# Antibody loop replacements against a DUF721 protein

The target is a DUF721 domain-containing protein from Croceimicrobium.

Target sequence: MDRNNTFKLGDAIGAFLKGHQLEERFFEAILKADWRDLMGDKVADKTNDISLEKGCLILYMSSAPLRQQLRLKQSRMIDYLNQKIGRGREPIRKVLIR

Starting Fv, numbered sequentially along each chain: VH: QVQLVQSGAEVKKPGASVKVSCKASGYTFTDYSISWVRQAPGQGLEWMGVIDGGGDTDYAQKLQGRVTMTTDTSTSTAYMELRSLRSDDTAVYYCARESVTGFSVWGQGTTVTVSS VL: DIQMTQSPSSLSASVGDRVTITCRASEDVGWGLSWYQQKPGKAPKLLIYAIDSLQTGVPSRFSGSGSGTDFTLTISSLQPEDFATYYCQQFLIGSTFGQGTKLEIK

Folding the sequences together gives this model.
């Protein structure tokens, strides 16, 4: 590993994850680990589970009003999350809120 | 070149209704929500509600029961109707497209004057 | 309803000053916080979205920060064209604007 070339390391990590079909699980893990920091306490407290499957972010939420609100803001949420965690990629293409 | 073009100014009496139109161009109309925001003379911005591409709405609690937002997808036009008008409904009414960058595209505003 | 309270209601500053405007939400609004500039007779202009993301075409002297319920808009070196009224907006549950902060140039 070239300690002084983080761009080179980032490329190698990306290729490795794709080569082992782990790229989506990697972004899912980041979303789970950082969810409260990304979305705030109110959303995080009402989120029971998160999954990322074939570009679809599935949110399992315990608040009907909050589900309705987030559905109205899906485009903004997708762009925000891809900007924050996507590392130059767009792992999230749509959101389902259950 | 995304644009929102609103209908012209209106003068109304108390108790009447007003319906403001907002014609969209330059994008796929049903992909984005339209919010309505008003501003009374010398006052701040007040969010009125939103309608999404599927026709689902959420209204500000203060206006619940007096406001109806609709769309006509064949003409790419959003509508806001405010009923039972009062003098304190005098304001400039804006439509704005909700997008990944917030309310980055606004209509030009429609002045509604309610006077007896 | 989430209330948004801006501080101060108005302020006067000189060209070159660092200006800070704050916004407090009655509840955690998460990432759903934006800032707008409005000049008389014009529609508002989006400056900052998602707390700290600069809208395209907005000068880099504008910045946003904060989390949860407390948020700040900063202008690092005030210019003559920056006198306007500034609004914060929560956009997590419905939407609510702050009451506005009028920035006047001395």

Structures and effects on binding are all computed, reflecting a prediction model's assessment of the interface rather than any measurement.

## The VL loops and CDR-H2

Problem: The starting Fv is the first parent, or best design so far, and has no reliable pose to show contacts. What does VL F91→W in CDR-L3 do?

Solution: It ranks worse. The larger ring leaves the pose uncertain, so no contact explains the drop.

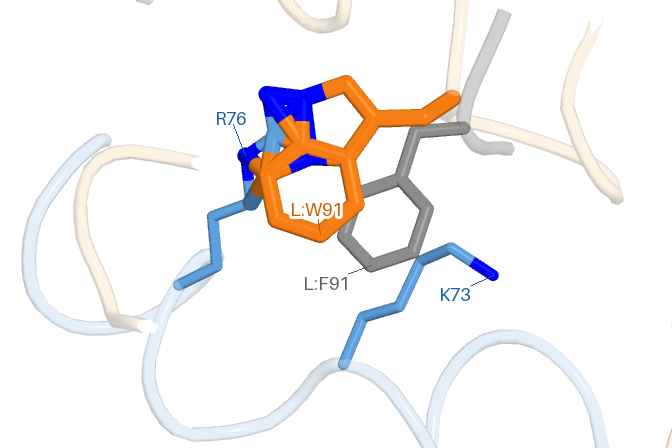
VL F91→W near target K73 and R76, with the old side chain gray, the new one orange and target residues blue. These views use one predicted model apiece and draw its polar contacts as dashes; the text follows the consensus of the predictions, so the two can differ.

Problem: How does reversing a CDR-L1 charge with VL E27→R fare?

Solution: The replacement is expected to reduce affinity. Neither version docks reliably, leaving the cause open.

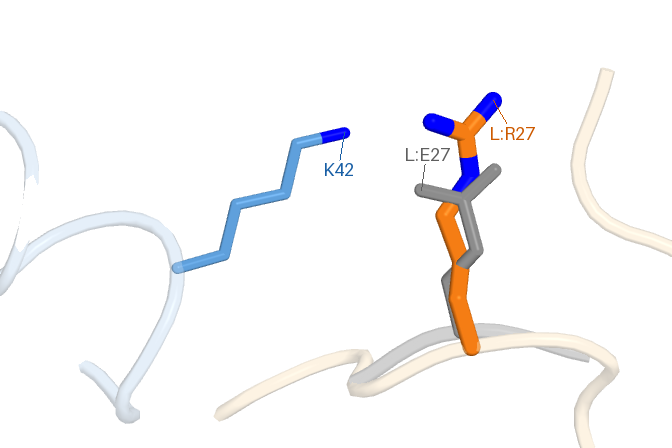
VL E27→R near target K42.

Problem: What follows from VH D52→F and T57→H in CDR-H2, together with VL L33→A in CDR-L1?

Solution: This design ranks worse and is still not placed with confidence. No single replacement can be blamed.

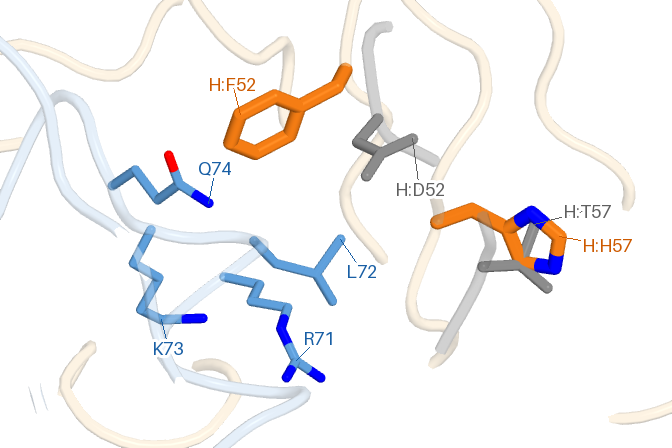
VH D52→F and T57→H near target R71, L72, K73 and Q74.

Problem: What if VL W31→L trades an aromatic ring in CDR-L1 for a smaller, branched side chain?

Solution: Reduced affinity is expected. Leucine offers less surface for packing, but without a dependable pose that explanation is a guess.

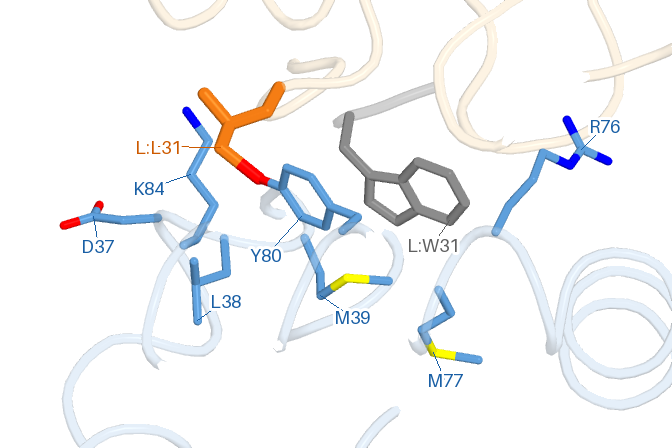
VL W31→L near target L38, M39, M77 and Y80.

## CDR-H3 and its neighbours

Problem: How does VH V100→Q in CDR-H3 do alongside VL D28→K and G30→Y in CDR-L1?

Solution: The combination ranks worse, again with no trustworthy contacts. The starting Fv remains the parent.

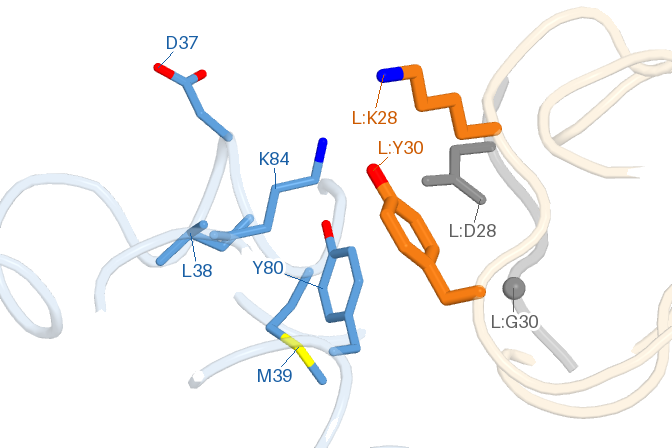
VL D28→K and G30→Y near target D37, M39 and Y80, with the old binder laid onto the new pose.

Problem: VH V100 has no assignable partner in the parent. What does V100→K do alone?

Solution: It is expected to enhance affinity greatly, and this design becomes the parent. A confident pose emerges, with VH K100 lying against target S75 and D79. A long, positive side chain probably suits the acidic D79 where valine cannot.

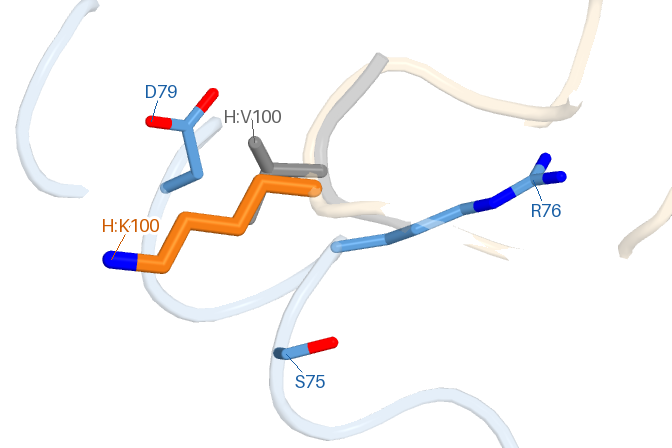
VH V100→K near target S75, R76 and D79.

Problem: VH K100 rests on target S75 and D79. What happens with K100→E?

Solution: The design ranks far worse and loses its reliable pose. Glutamate would bring a negative charge toward target D79, so the result fits a preference for positive charge here.

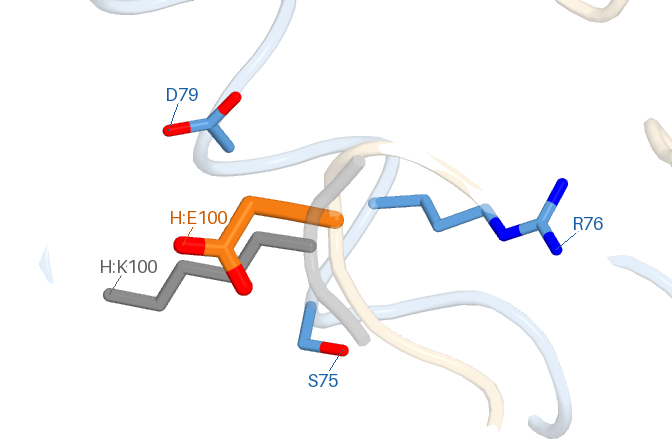
VH K100→E near target S75, R76 and D79, with the variant laid onto the parent's pose.

Problem: VH D58 hydrogen-bonds to target Q69 and touches L72. VL W31 sits against target M39, L70, M77 and Y80, while VL S53 hydrogen-bonds to target Q83. What do VH D58→N, VL W31→F and VL S53→G do together?

Solution: A large reduction in affinity is expected, and the pose becomes uncertain. Removing a charge, a hydroxyl and some ring surface may disturb several anchors at once.

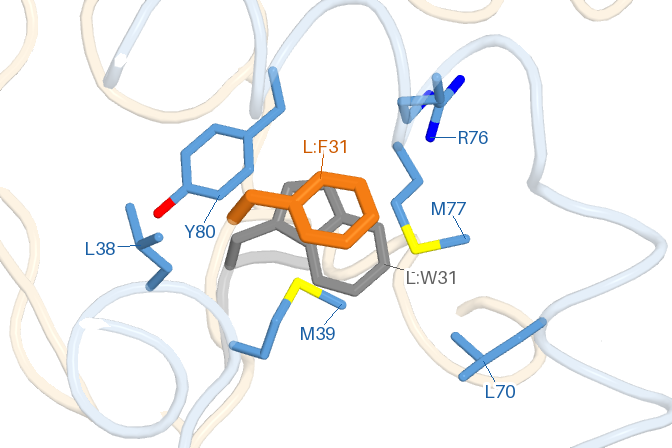
VL W31→F near target M39, L70, M77 and Y80.

Problem: VH E98 forms a salt bridge with target R76, which VH S99 grazes. VL F91 meets target K73 and R76, with a backbone hydrogen bond to K73. How do VH E98→W, VH S99→W and VL F91→Q fare?

Solution: They rank far worse, with no dependable pose. Losing the acidic partner of target R76 and crowding the loop with two tryptophans are plausible causes, though neither is isolated.

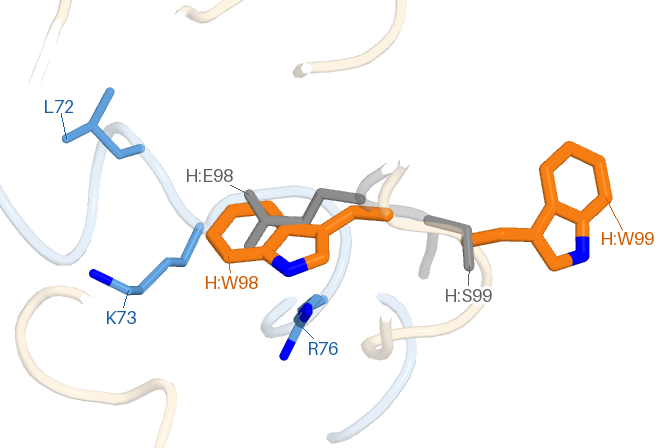
VH E98→W and S99→W near target L72, K73 and R76, with the variant laid onto the parent's pose.

## CDR-L3 and CDR-L1

Problem: VL L92 lies against target K42 and V43. What comes of shortening it with L92→A?

Solution: Affinity is expected to fall sharply, and the docking is no longer reliable. Alanine probably cannot reach the valine and the hydrocarbon stem of the lysine.

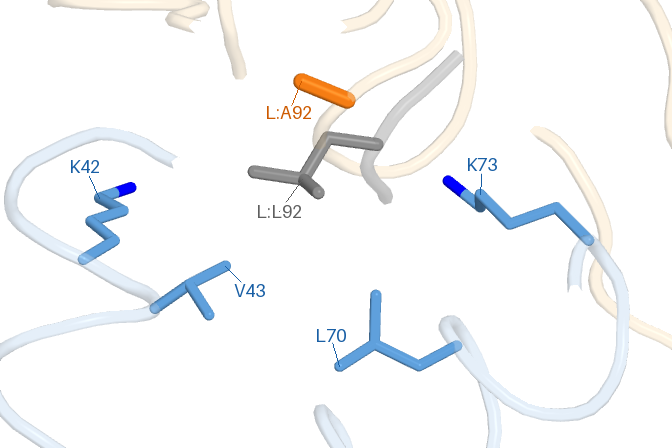
VL L92→A near target K42, V43, L70 and K73.

Problem: What about VL L92→I, which keeps the size of the residue touching target K42 and V43?

Solution: It too ranks far worse and loses the pose. Isoleucine branches closer to the backbone, suggesting that this site needs leucine's shape as well as its hydrophobic reach.

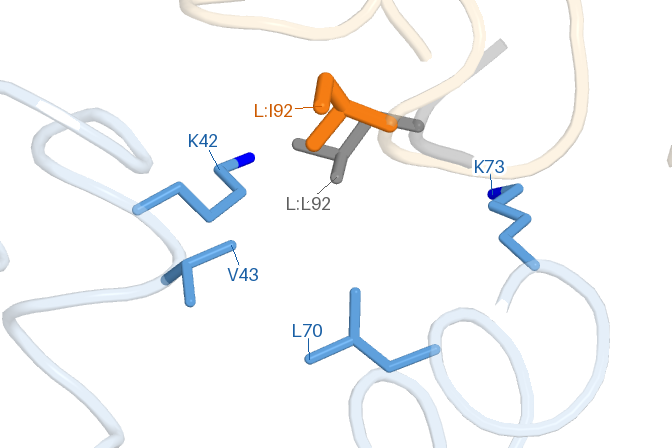
VL L92→I near target K42, V43, L70 and K73.

Problem: VL E27 makes a salt bridge with target K42. What does the neutral replacement E27→T do?

Solution: It is expected to reduce affinity greatly. Threonine still touches K42 but cannot pair with its charge. VL D28 also loses its hydrogen bond to the K42 backbone and sits near the like-charged target D41. A new backbone hydrogen bond from VH T57 to target Q68 apparently cannot compensate. An acid seems preferred here, consistent with the earlier arginine result.

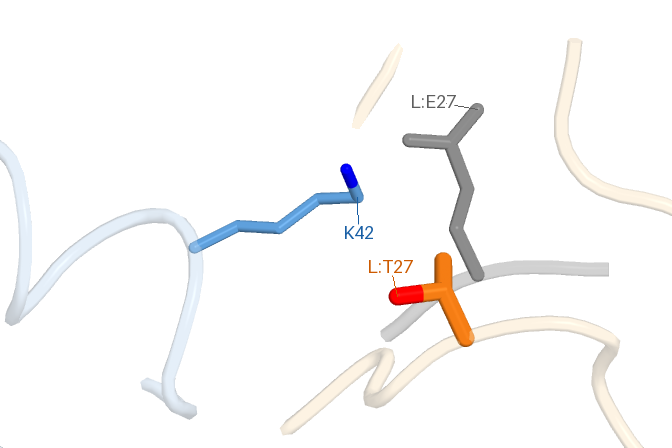
VL E27→T near target K42.

Problem: VH F103 brushes target R76. VL D28 touches target G40 and D41 and hydrogen-bonds to the backbone of D41 and K42, while VL W31 covers target M39, L70, M77 and Y80. What follows from VH F103→Q, VL D28→T and VL W31→F?

Solution: The design ranks far worse. VH Q103 has no lasting contact and VL T28 only skims target D41, whereas VL F31 keeps the old partners and adds target R76. VH S33 and V50 gain contacts with target L72, but VL F91 loses its bond to target K73 and VL L92 leaves target K42. The lost hydrogen bonds may matter, although the three effects cannot be separated.

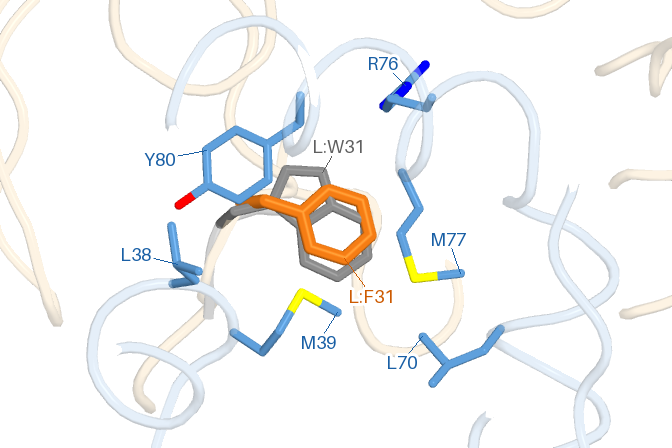
VL W31→F near target M39, L70, R76, M77 and Y80.

Problem: VL G30 lightly touches target M39 and G40. What does adding a methyl group with G30→A do?

Solution: Much lower affinity is expected, and no reliable pose remains. The loop may need glycine's backbone freedom, or may pass too close to the target for a side chain.

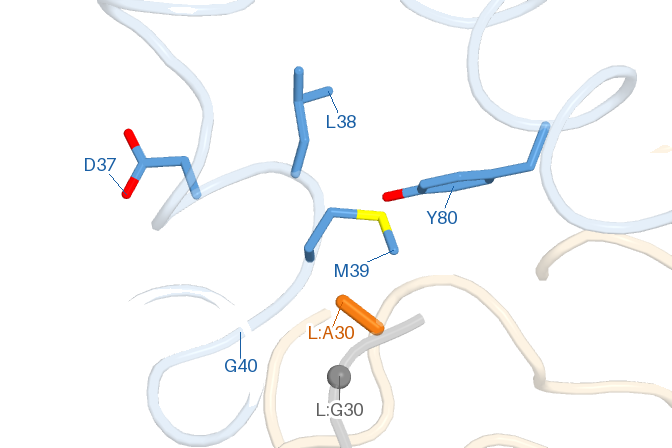
VL G30→A near target L38, M39, G40 and Y80.

Problem: VL G32 has no consistent target contact. How does G32→A fare?

Solution: It ranks better and becomes the parent. Alanine makes no steady contact either, but VH K100 gains a salt bridge with target D79. The effect is probably indirect, perhaps through a stiffer CDR-L1.

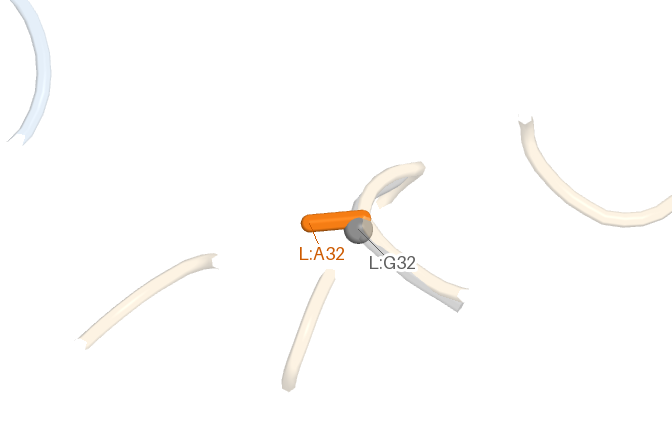
VL G32→A, with no target residue close enough to draw.

## CDR-L2 and the VH loops

Problem: VH D56 makes no steady contact, VH S99 grazes target S75 and R76, and VL S53 hydrogen-bonds to target Q83. What do VH D56→N, VH S99→G and VL S53→L do together?

Solution: They are expected to enhance affinity, and all three pass into the new parent. VL L53 now packs against target Q83, while the two VH positions engage no more than before. VL D28 gains packing with target K42 as VL I93 loses it. Leucine's larger surface may help, but the credit belongs to the set.

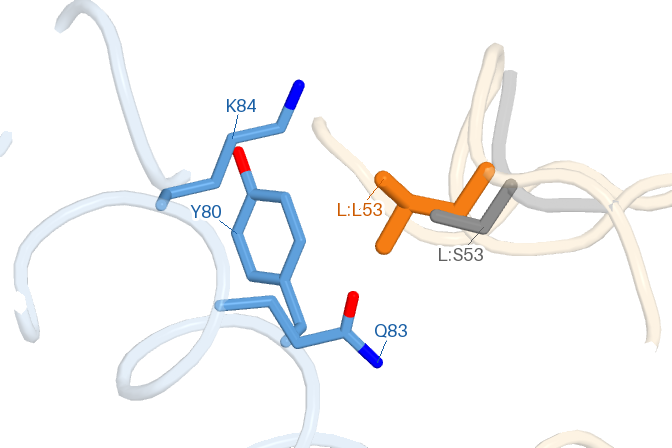
VL S53→L near target Y80, Q83 and K84.

Problem: Framework residue VL Y49 hydrogen-bonds to target Q83, and VL L53 rests on it. VL F91 touches target R76 and bonds through its backbone to target K73. What results from VL Y49→W, L53→G and F91→W?

Solution: This design ranks worse. VL W49 meets target D79 and Y80 instead, VL G53 has no steady partner, and VL W91 keeps its contacts while adding packing on K73. Packing also disappears between VH K100 and target S75, and between VL E27 and target K42. Releasing Q83 may contribute, though F91→W also ranked worse alone in the starting Fv.

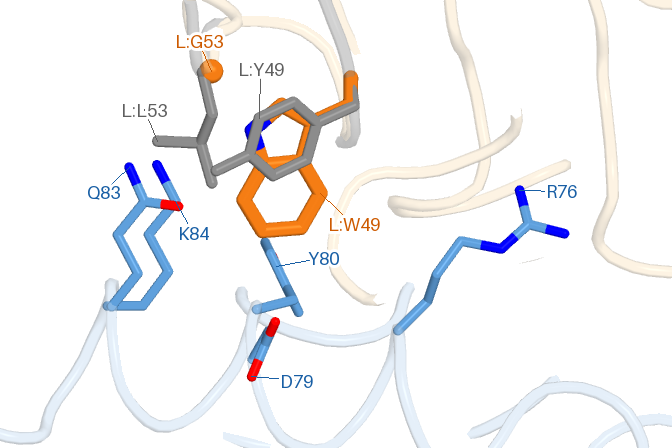
VL Y49→W and L53→G near target D79, Y80 and Q83.

Problem: VH G99 just brushes target S75 and R76. What does G99→V do?

Solution: Expected affinity is essentially unchanged, so the parent stays. Valine touches the same residues just as lightly. VL I93 regains target K42, while VL E27 loses its packing there and VL Y49 loses its bond to target Q83. VH position 99 seems to tolerate modest side chains without gaining from them.

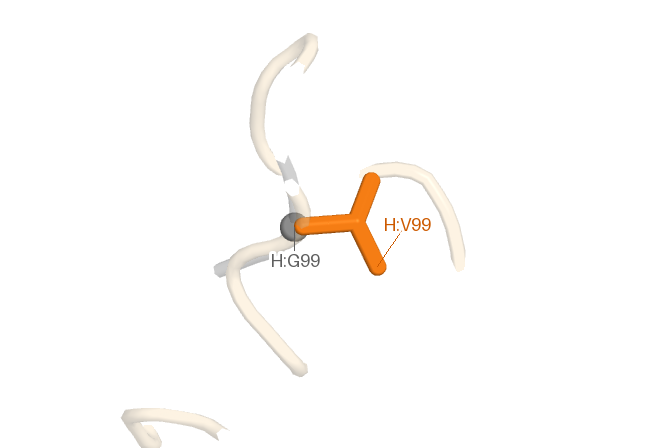
VH G99→V, with no target residue close enough to draw.

## The whole interface

The best design carries VH D56→N, S99→G and V100→K with VL G32→A and S53→L. It ranks far better than the start and has a confident predicted interface.

Final sequence: VH: QVQLVQSGAEVKKPGASVKVSCKASGYTFTDYSISWVRQAPGQGLEWMGVIDGGGNTDYAQKLQGRVTMTTDTSTSTAYMELRSLRSDDTAVYYCAREGKTGFSVWGQGTTVTVSS VL: DIQMTQSPSSLSASVGDRVTITCRASEDVGWALSWYQQKPGKAPKLLIYAIDLLQTGVPSRFSGSGSGTDFTLTISSLQPEDFATYYCQQFLIGSTFGQGTKLEIK

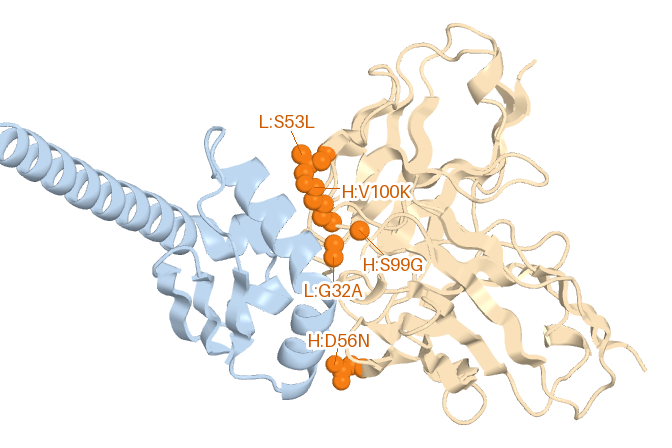
The final complex, with the target pale blue, the binder pale orange and side chains that differ from the start as orange spheres.

The predictions favor complementary charges on this largely helical surface. The clearest cases are lysine at VH 100 beside target D79, though the final model shows packing rather than a steady salt bridge, and glutamate at VL 27 for target K42. VH E98 and VL D52 also pair with target R76 and K84, but neither is tested alone.

For packing, they favor tryptophan at VL 31 over target M39, L70, M77 and Y80, phenylalanine at VL 91 against target R76, and leucine at VL 92 by target K42. The preferred pose also keeps hydrogen bonds from VL D28 to the target D41 and K42 backbone, from VH D58 to target Q69, and from VL Y49 to target Q83, which VL L53 touches too. Within CDR-L1, glycine is favored at 30 and alanine at 32.

The predictions argue against an acid at VH 100, losing the acid at VL 27, shortening or reshaping VL L92, and adding even a methyl group at VL 30.